Notes on nanobody substitutions against an Lrp/AsnC ligand binding domain-containing protein

The target is an Lrp/AsnC ligand binding domain-containing protein from Streptomyces, and the binder is a nanobody. Both are numbered sequentially along the chain shown.

Target sequence: MDPAGLGYPLLALITISISQRLGLPTREAILRIPEVVELLVTTGDGDLLARVVARNTEDLHRITNLLLEAPGVVRSNTAIVLLEVQPFSVRPLLERHISL

Starting nanobody: QVQLQESGGGLVQAGGSLRLSCAASGHTSSLLATGWFRQAPGKEREFVGAIWLKSGIASYADSVKDRFTISRDNAKNTVYLEMNNLKPEDTAVYYCAAIRHFSVNLAPEENYDYWGQGTQVTVSS

Computed backbone of the complex, before any changes:
């Protein structure tokens, strides 16, 4: 089901920096936030990448405050998605396999 | 282990003010939030307000939000409830409570891991 159809039209990608000592407890705390619909451990500058859905920008502000309250979260950086050019899809990959 | 002790309760005239304190001792570094609850005679315990200790962001029950203020002093491991424009219906035993396990909602009392003994506040008309 599409988050916008559930009343959550705003999509954000949030990079989260965490304390090394609180890795697993931090991830568990973040996952208690229902608006975090995906959480990934990544390489690069941030430790985690969260896909967050929200009703509006005030709702997103509330969610970002909750993320910062989770134990072990040091900082976050929020990117609001303006346009989803291509949603998640494996179709292009399947088309390559079919044409072989 | 964390111990919580309320203080500052007493008798006050309607329209008056009172400041409650909640001092925490023990393994206080694990605490994430402190909440205030109250129980009037013959009624269920109800949420008054809570504060996130890291940020200082507070939230309040609708019945008190323009009259009560929650603050914290992390150096003293103490949270305060400043009650202004007190009414007879504010008469209750006031409890502080603390959260160690992260929760997205600070209002449900079942989310709180530690509780104080309570302090009586009596507002005379």

Every structure here, and every statement about binding better or worse, is the output of a structure prediction model; nothing was measured in a laboratory.

Trial 1 starts from that nanobody, which serves as the template until something beats it. L32K, I57V and F102V together yield a binder that, compared to the template, is predicted to grip the target far less firmly. In the template, binder L32 (CDR1) packs on target P71, and I57 (CDR2) on target N65. F102 (CDR3) does much more: it packs on target A29, R32, I33, L66, E69, A70 and P71, and its backbone hydrogen-bonds to R32. The model finds no reliable placement for the variant, so there are no new contacts to read. A likely factor is that valine is much smaller than phenylalanine and has no ring to cover that surface. The template stays.

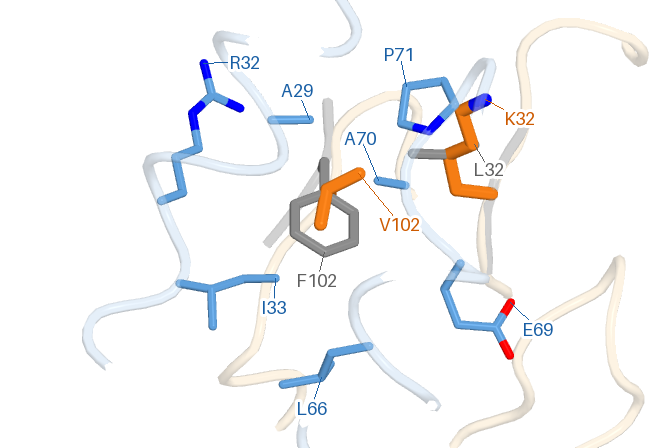
F102V and L32K laid onto the earlier design's pose, with the old side chains in gray, the new ones in orange and target residues including R32, I33, L66 and P71 in blue. In every panel, a dashed line is a polar contact in that particular model; the text counts only contacts that most of the models share.

Trial 2 leaves CDR1 alone. In comparison to the template, the binder carrying K54R, S55V and H101R shows a large predicted loss of affinity for the target. In CDR2, the side chain of K54 hydrogen-bonds to the backbone of target L68 and V73, while S55 hydrogen-bonds to target E69. H101, in CDR3, has no steady contact. None of the three can be placed with confidence afterwards. Valine cannot replace the hydrogen bond of S55, which may be part of the trouble, though the three changes can't be separated. The template is unchanged.

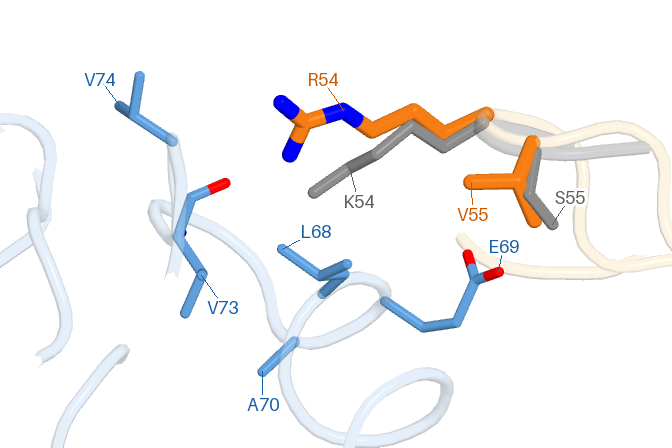
K54R and S55V laid onto the earlier design's pose, near target L68, E69 and V73.

Trial 3 combines K54M, S55M and F102L. Expected binding against the target: much worse than that of the template. Two polar CDR2 side chains, K54 with its bonds to the backbone of target L68 and V73 and S55 with its bond to target E69, both become methionine. In CDR3, F102 gives up its aromatic ring for leucine. The model doesn't settle on a pose. Methionine has no charge and is a poor hydrogen-bonding partner, so the lost polar contacts probably matter, but F102L could be just as much to blame. The template carries on as before.

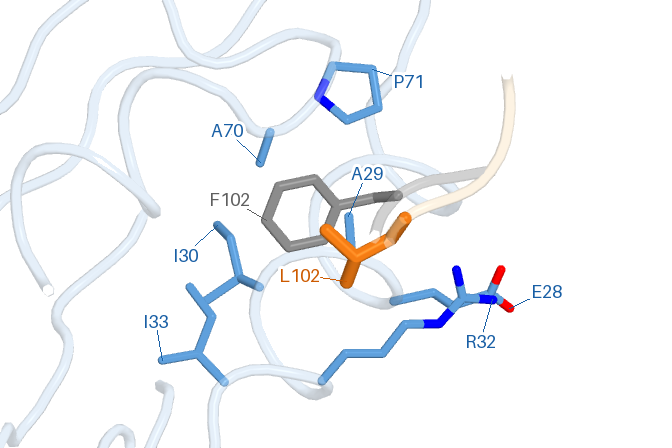
F102L laid onto the earlier design's pose, near target A29, R32, I33, A70 and P71.

Trial 4. L32P, S55N and I57L: predicted binding deteriorates sharply versus the template. Binder L32 had packed on target P71, S55 had hydrogen-bonded to target E69, and I57 had packed on target N65. No dependable interface is modelled for the replacements. I57L is a mild swap, one greasy side chain for another of equal size, and asparagine is still polar. L32P looks like the harshest of the three, since proline stiffens the chain wherever it is placed, but that is only an inference. The template is kept.

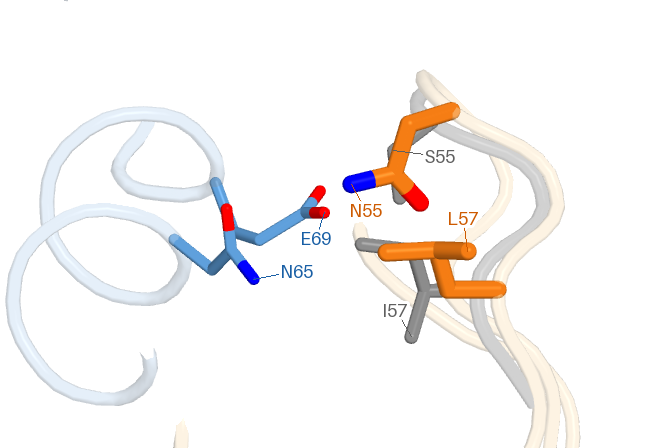
I57L and S55N laid onto the earlier design's pose, near target N65 and E69.

Trial 5 repeats I57L in different company. The variant with S55Q, I57L and F102L has been judged against the template, and its predicted binding comes out far worse. S55Q keeps a polar group near target E69 but makes the side chain longer. I57L again sits where isoleucine packed on target N65. F102L again takes the ring away from the CDR3 position that touches seven target residues. The model offers no trustworthy pose. The missing ring is a plausible cause, as leucine is flatter in neither shape nor chemistry, but the trial doesn't isolate it. The template holds.

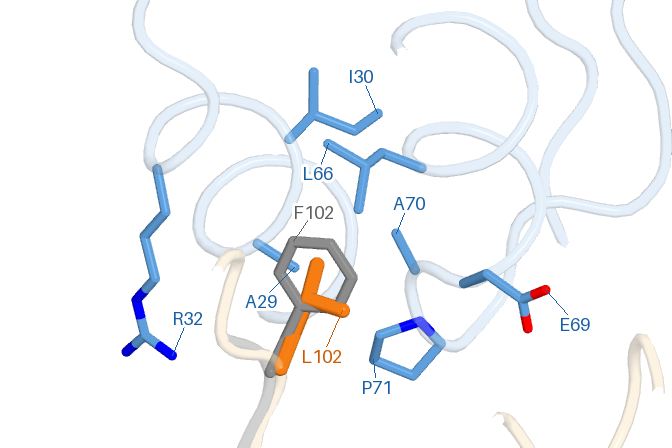
F102L laid onto the earlier design's pose, near target A29, R32, L66, E69 and P71.

Trial 6 leaves F102 in place. L32F, I57L and V104S yield a binder that, compared to the template, is predicted to hold the target far less firmly. V104, in CDR3, packs on target I33 and L66, both hydrophobic. L32 packs on target P71 and I57 on target N65. After the changes, no contact can be assigned with confidence. Serine is small and polar, a poor match for two greasy neighbors, so V104S is a reasonable suspect; the bulkier L32F is another. The template remains the same.

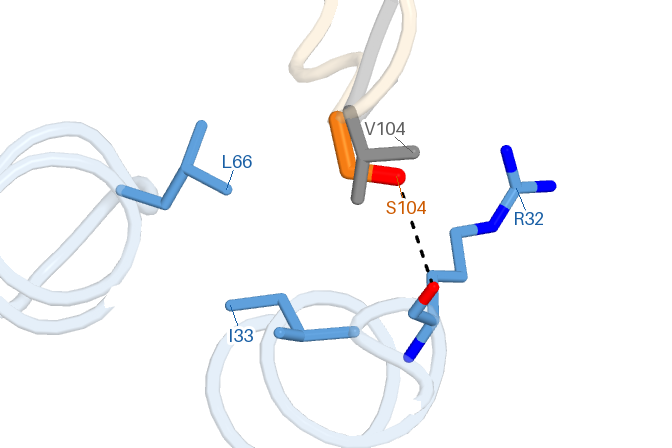
V104S near target R32, I33 and L66.

Trial 7 mostly visits positions off the contact surface. In comparison to the template, the binder carrying A33V, S55A and S103P shows a large predicted loss of affinity for the target. Neither A33 (CDR1) nor S103 (CDR3) has a steady target contact in the template. S55 does, through its hydrogen bond to target E69, and alanine can't make that bond with its side chain. The model can't place the variant reliably. Losing one hydrogen bond hardly seems enough for so big a drop, and the contacts don't say what else went wrong. The template stands.

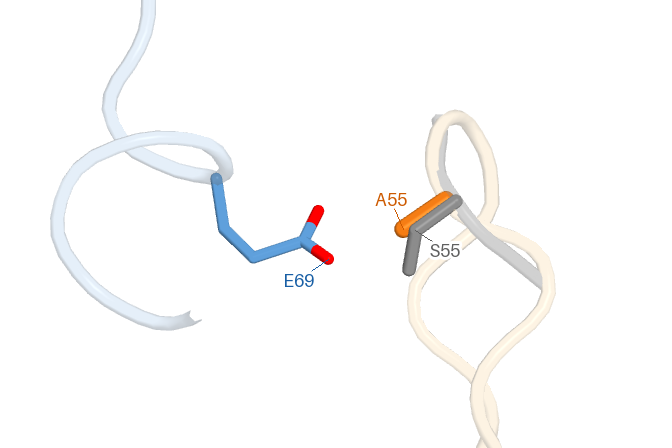
S55A laid onto the earlier design's pose, near target E69.

Trial 8 tries S55P, H101S and N105D. Likely binding against the target: much poorer than that of the template. S55 is again the only one of the three with a steady contact, its hydrogen bond to target E69. H101 and N105, both in CDR3, have none. No convincing pose comes back. Proline's side chain can't hydrogen-bond, so that link to E69 is probably lost, but the contacts don't show how much each change costs. The template goes forward unaltered.

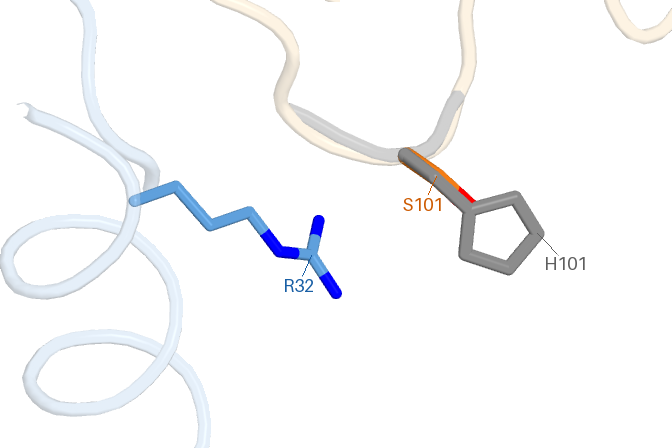
H101S laid onto the earlier design's pose, near target R32.

Trial 9. L32T, F102V and V104L: predicted binding falls far below the template's. All three positions face hydrophobic parts of the target: L32 packs on P71, V104 on I33 and L66, and F102 on a wide patch that includes A29, I33, L66, A70 and P71. The model reaches no confident arrangement for the variant. V104L keeps the greasy character, whereas L32T adds polarity and F102V removes the ring, so the last two are the likelier problems. The template is still the starting nanobody.

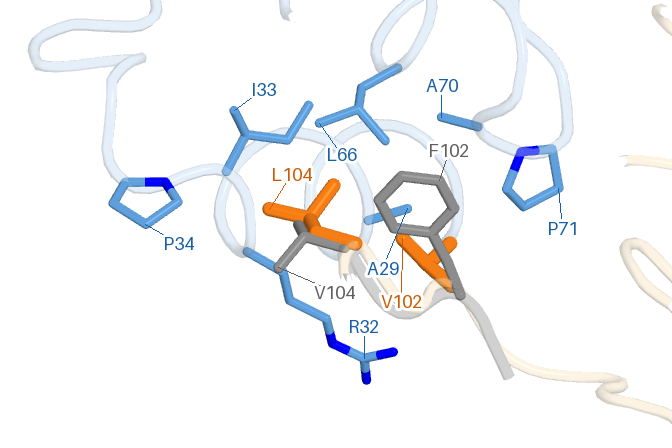
F102V and V104L laid onto the earlier design's pose, near target A29, I33, L66 and P71.

Trial 10 changes three CDR2 positions. The variant with W52Y, S55R and I57L has been judged against the template, and its predicted binding comes out better. W52 packed on target E69; Y52 packs on both L66 and E69. S55 hydrogen-bonded to E69; R55 packs on L68 and E69, and its backbone hydrogen-bonds to E69. I57 packed only on N65; L57 packs on N65, L66 and E69, with a backbone hydrogen bond to E69. Nearby, K54 now packs on E69 and the backbone of G56 bonds to it, while F102 stops packing on I33. Arginine's positive charge should suit the acidic E69, though the gain belongs to the trio. All three substitutions carry forward in the new template.

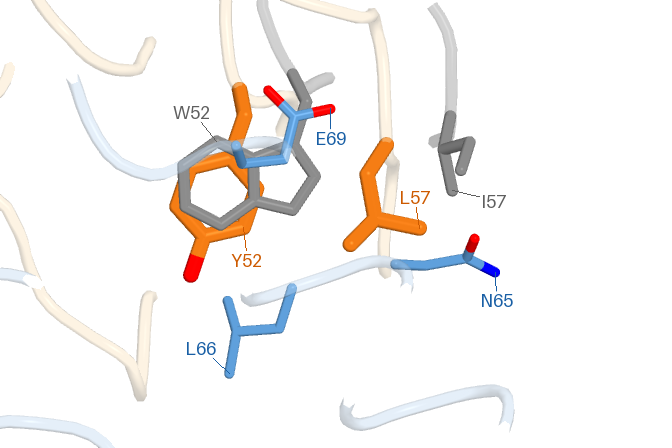
I57L and W52Y near target N65, L66 and E69.

Trial 11 builds on that template with L32I, R55E and G56D. These yield a binder that, compared to the template, is predicted to grip the target far less firmly. L32 packs on target P71. R55 packs on target L68 and E69, and both R55 and G56 hydrogen-bond to E69 through their backbones. The new version has no reliable modelled pose. Two new acidic side chains beside the target's own acid, E69, should repel it, which is a likely reason for the drop. L32I is a gentle change and can't be judged here. The template keeps L32, R55 and G56.

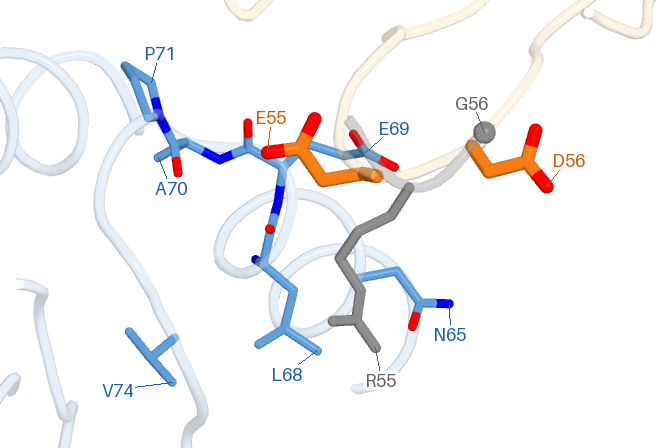
R55E and G56D laid onto the earlier design's pose, near target L68, E69 and A70.

Trial 12 removes the arginine in another way. In comparison to the template, the binder carrying L32F, R55M and L57Y shows a large predicted loss of affinity for the target. R55 had packed on target L68 and E69, L57 on target N65, L66 and E69, and L32 on target P71. None of the new side chains gets a dependable position. R55M gives up the positive charge near E69, while L32F and L57Y put bulky rings where leucines fitted. Either could hurt, and the trial can't tell them apart. The template is retained.

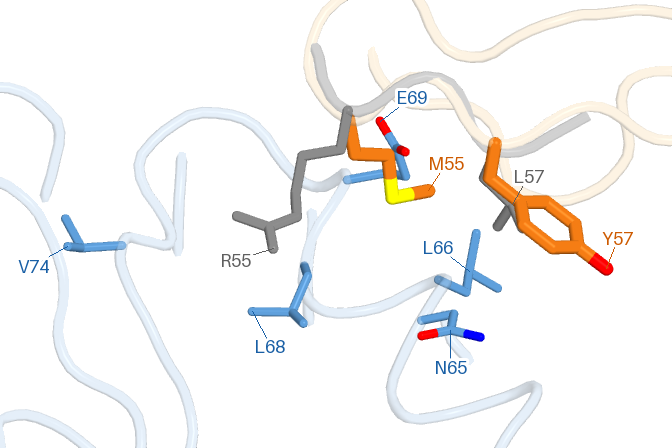
L57Y and R55M laid onto the earlier design's pose, near target N65, L66, L68 and E69.

Trial 13 tests Y52L, L57G and F102W. Expected binding against the target: much worse than that of the template. Y52 packs on target L66 and E69, and L57 on those two plus N65. F102 packs on target A29, L66, E69, A70 and P71 and keeps its backbone bond to R32. The model returns no solid pose. Glycine has no side chain to pack with, so L57G probably costs contact. F102W keeps an aromatic ring, only a larger one, and this trial doesn't give it a fair test. The template is untouched.

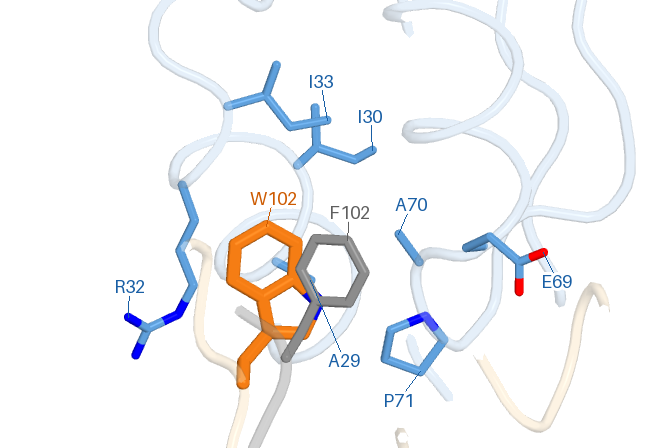
F102W laid onto the earlier design's pose, near target A29, R32, I33, E69 and P71.

Trial 14. Y52K, R55K and F102V: predicted binding deteriorates sharply versus the template. R55K keeps the positive charge close to target E69, and Y52K adds another at the position that packs on target L66 and E69. F102V once more shrinks the broad CDR3 contact. No believable interface is modelled. Extra positive charge near E69 evidently doesn't rescue the variant, and the loss of two aromatic rings is a plausible reason. The template continues.

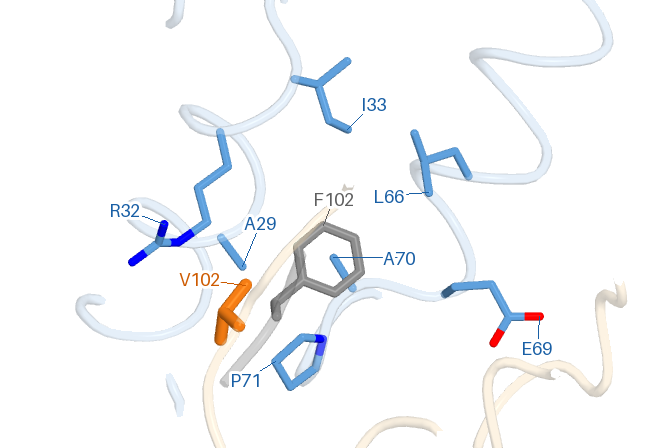
F102V laid onto the earlier design's pose, near target A29, R32, L66, E69 and P71.

Trial 15 returns position 52 to tryptophan. The variant with Y52W, K54R and R55A has been judged against the template, and its predicted binding comes out far worse. In the template, the K54 side chain hydrogen-bonds to the backbone of target L68, A70 and V73 and packs on E69, while R55 packs on L68 and E69. The model can't settle the new version. R55A removes both size and charge next to E69, which may explain part of the drop; K54R keeps the charge but changes the side chain's shape. The template doesn't move.

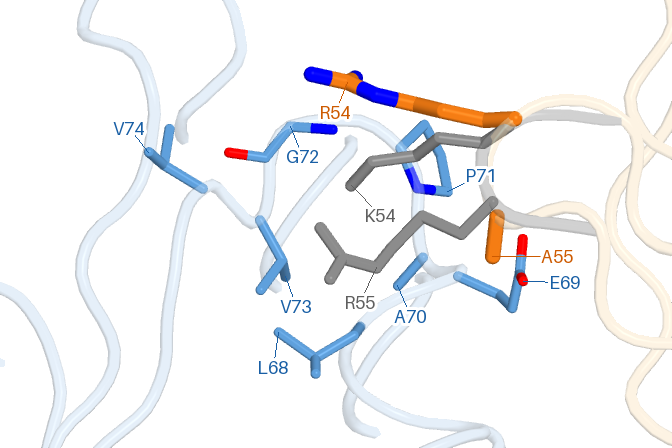
K54R and R55A laid onto the earlier design's pose, near target L68, E69, A70 and V73.

Trial 16 makes R55Y, L57V and F102L. Together they yield a binder that, compared to the template, is predicted to hold the target far less firmly. R55 packs on target L68 and E69, L57 on target N65, L66 and E69, and F102 on five target residues from A29 to P71. Nothing can be placed with assurance after the changes. Valine is smaller than leucine, and leucine lacks phenylalanine's ring, so both CDR2 and CDR3 probably lose packing. The template survives.

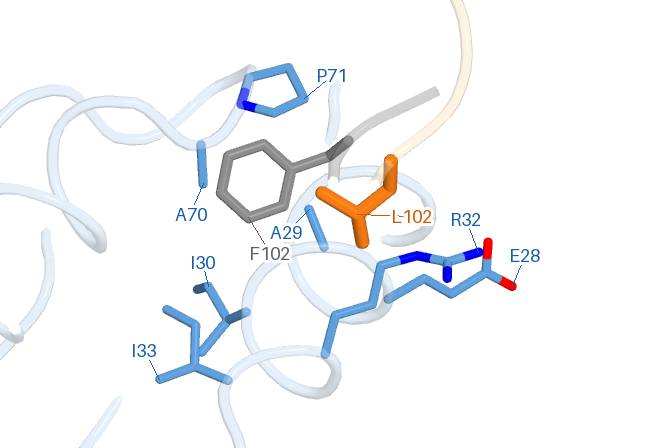
F102L laid onto the earlier design's pose, near target A29, R32, I33, A70 and P71.

Trial 17 is the odd one. In comparison to the template, the binder carrying K54R, L57I and V104P shows a large predicted loss of affinity for the target, yet this time the contacts can be read. R54 keeps its side-chain hydrogen bonds to the backbone of target L68, A70 and V73 but no longer packs on E69. I57 still packs on N65 and E69 and keeps its backbone bond to E69, but loses L66. V104 packed on R32, I33 and L66; P104 packs on R32, I33 and P34. F102 regains I33. These are small shifts, and they don't explain so large a drop. The template stays put.

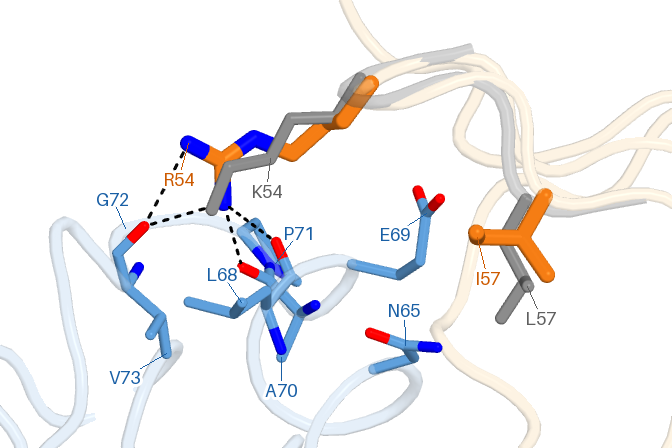
K54R and L57I near target N65, L68, E69, A70 and V73.

Trial 18 brings V104P back, now with L32I and F102Y. Likely binding against the target: better than that of the template. I32 packs on target P71 just as L32 did. Y102 packs on A29, I33, E69, A70 and P71 and keeps the backbone bond to R32; it trades packing on L66 for a side-chain hydrogen bond to the L66 backbone. P104 packs on R32 and I33 but gives up L66. Tyrosine keeps the ring and adds a polar group, which fits the new bond, though no single change can claim the gain. L32I, F102Y and V104P join the template.

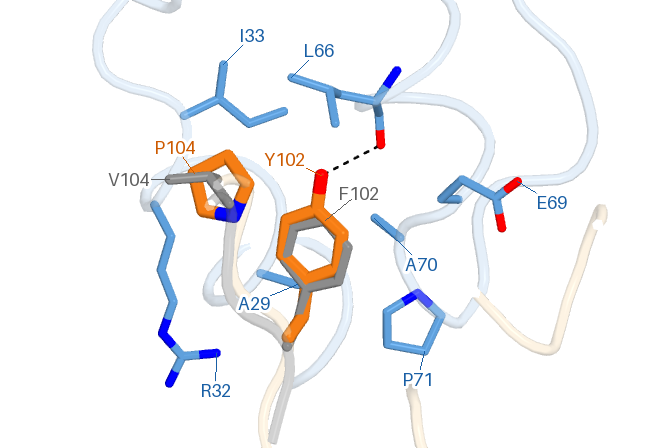
F102Y and V104P near target A29, R32, I33, L66 and P71.

Trial 19 goes back to CDR2. Y52S, R55N and L57T: predicted binding deteriorates sharply versus the template. Y52 packs on target L66 and E69, R55 on L68 and E69, and L57 on N65, L66 and E69. The model gives no firm pose for the replacements. All three are smaller, and the arginine's charge is gone, so a loss of packing around L66 and E69 is the likely reason. The template is not replaced.

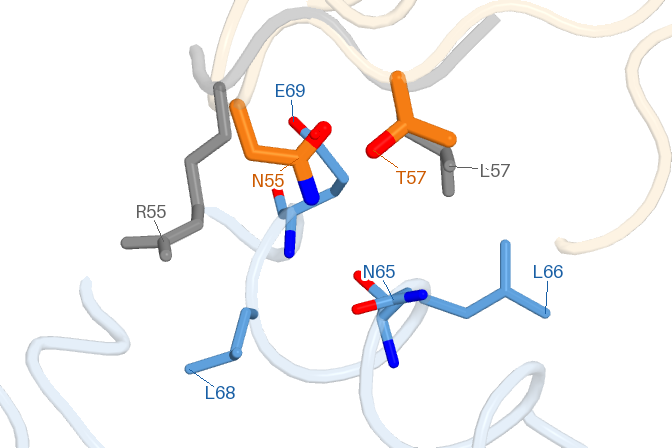
L57T and R55N laid onto the earlier design's pose, near target N65, L66, L68 and E69.

That leaves the variant from trial 18 as the overall best, predicted to bind far better than the starting nanobody. It carries L32I, W52Y, S55R, I57L, F102Y and V104P.

Final nanobody: QVQLQESGGGLVQAGGSLRLSCAASGHTSSLIATGWFRQAPGKEREFVGAIYLKRGLASYADSVKDRFTISRDNAKNTVYLEMNNLKPEDTAVYYCAAIRHYSPNLAPEENYDYWGQGTQVTVSS

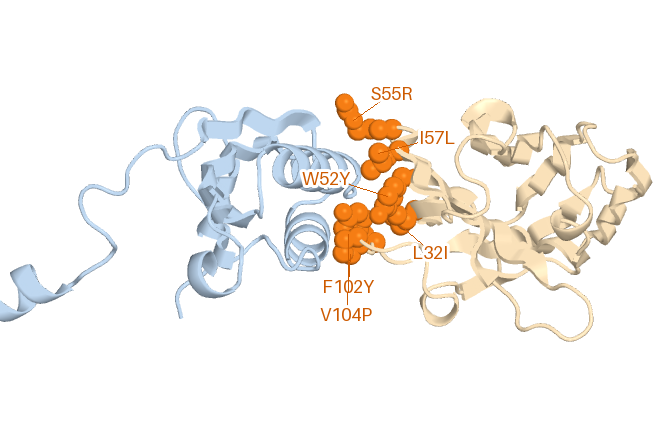
The whole final complex, with the target in pale blue, the binder in pale orange and the side chains that differ from the start as orange spheres.

What does this target want from a binder? The predictions favor a CDR2 that gathers around target E69 and a CDR3 that covers the hydrophobic surface formed by residues such as A29, I33, A70 and P71. Nearly every trial changed three positions at once, so treat what follows as leanings.

At binder position 102, they favor an aromatic side chain. Phenylalanine and tyrosine both appear in templates, while every trial with valine or leucine there fell far behind. Tryptophan was tried once, in poor company, and remains open.

At position 54, keep lysine, whose side chain reaches the target backbone at L68, A70 and V73. Arginine lost in all three of its trials, even when it kept those bonds, and methionine lost in its only one.

At position 55, arginine looks best next to the acidic E69. Serine served the start, but no other residue tried there did well. Avoid acids here and at G56, although that warning rests on a single trial that changed both.

At position 52, an aromatic residue is favored: tyrosine in the best design, tryptophan in the start. Leucine, lysine and serine all came with large losses. At position 57, leucine makes the widest contact, but it also appeared in three losing trials, so it seems to need the right neighbors.

At position 32, a medium-sized greasy residue, leucine or isoleucine, suits target P71; lysine, threonine, proline and phenylalanine appeared only in losing trials. At position 104, valine and proline both have a place in templates, though proline also lost once. Serine and leucine there have only losses, with other changes alongside.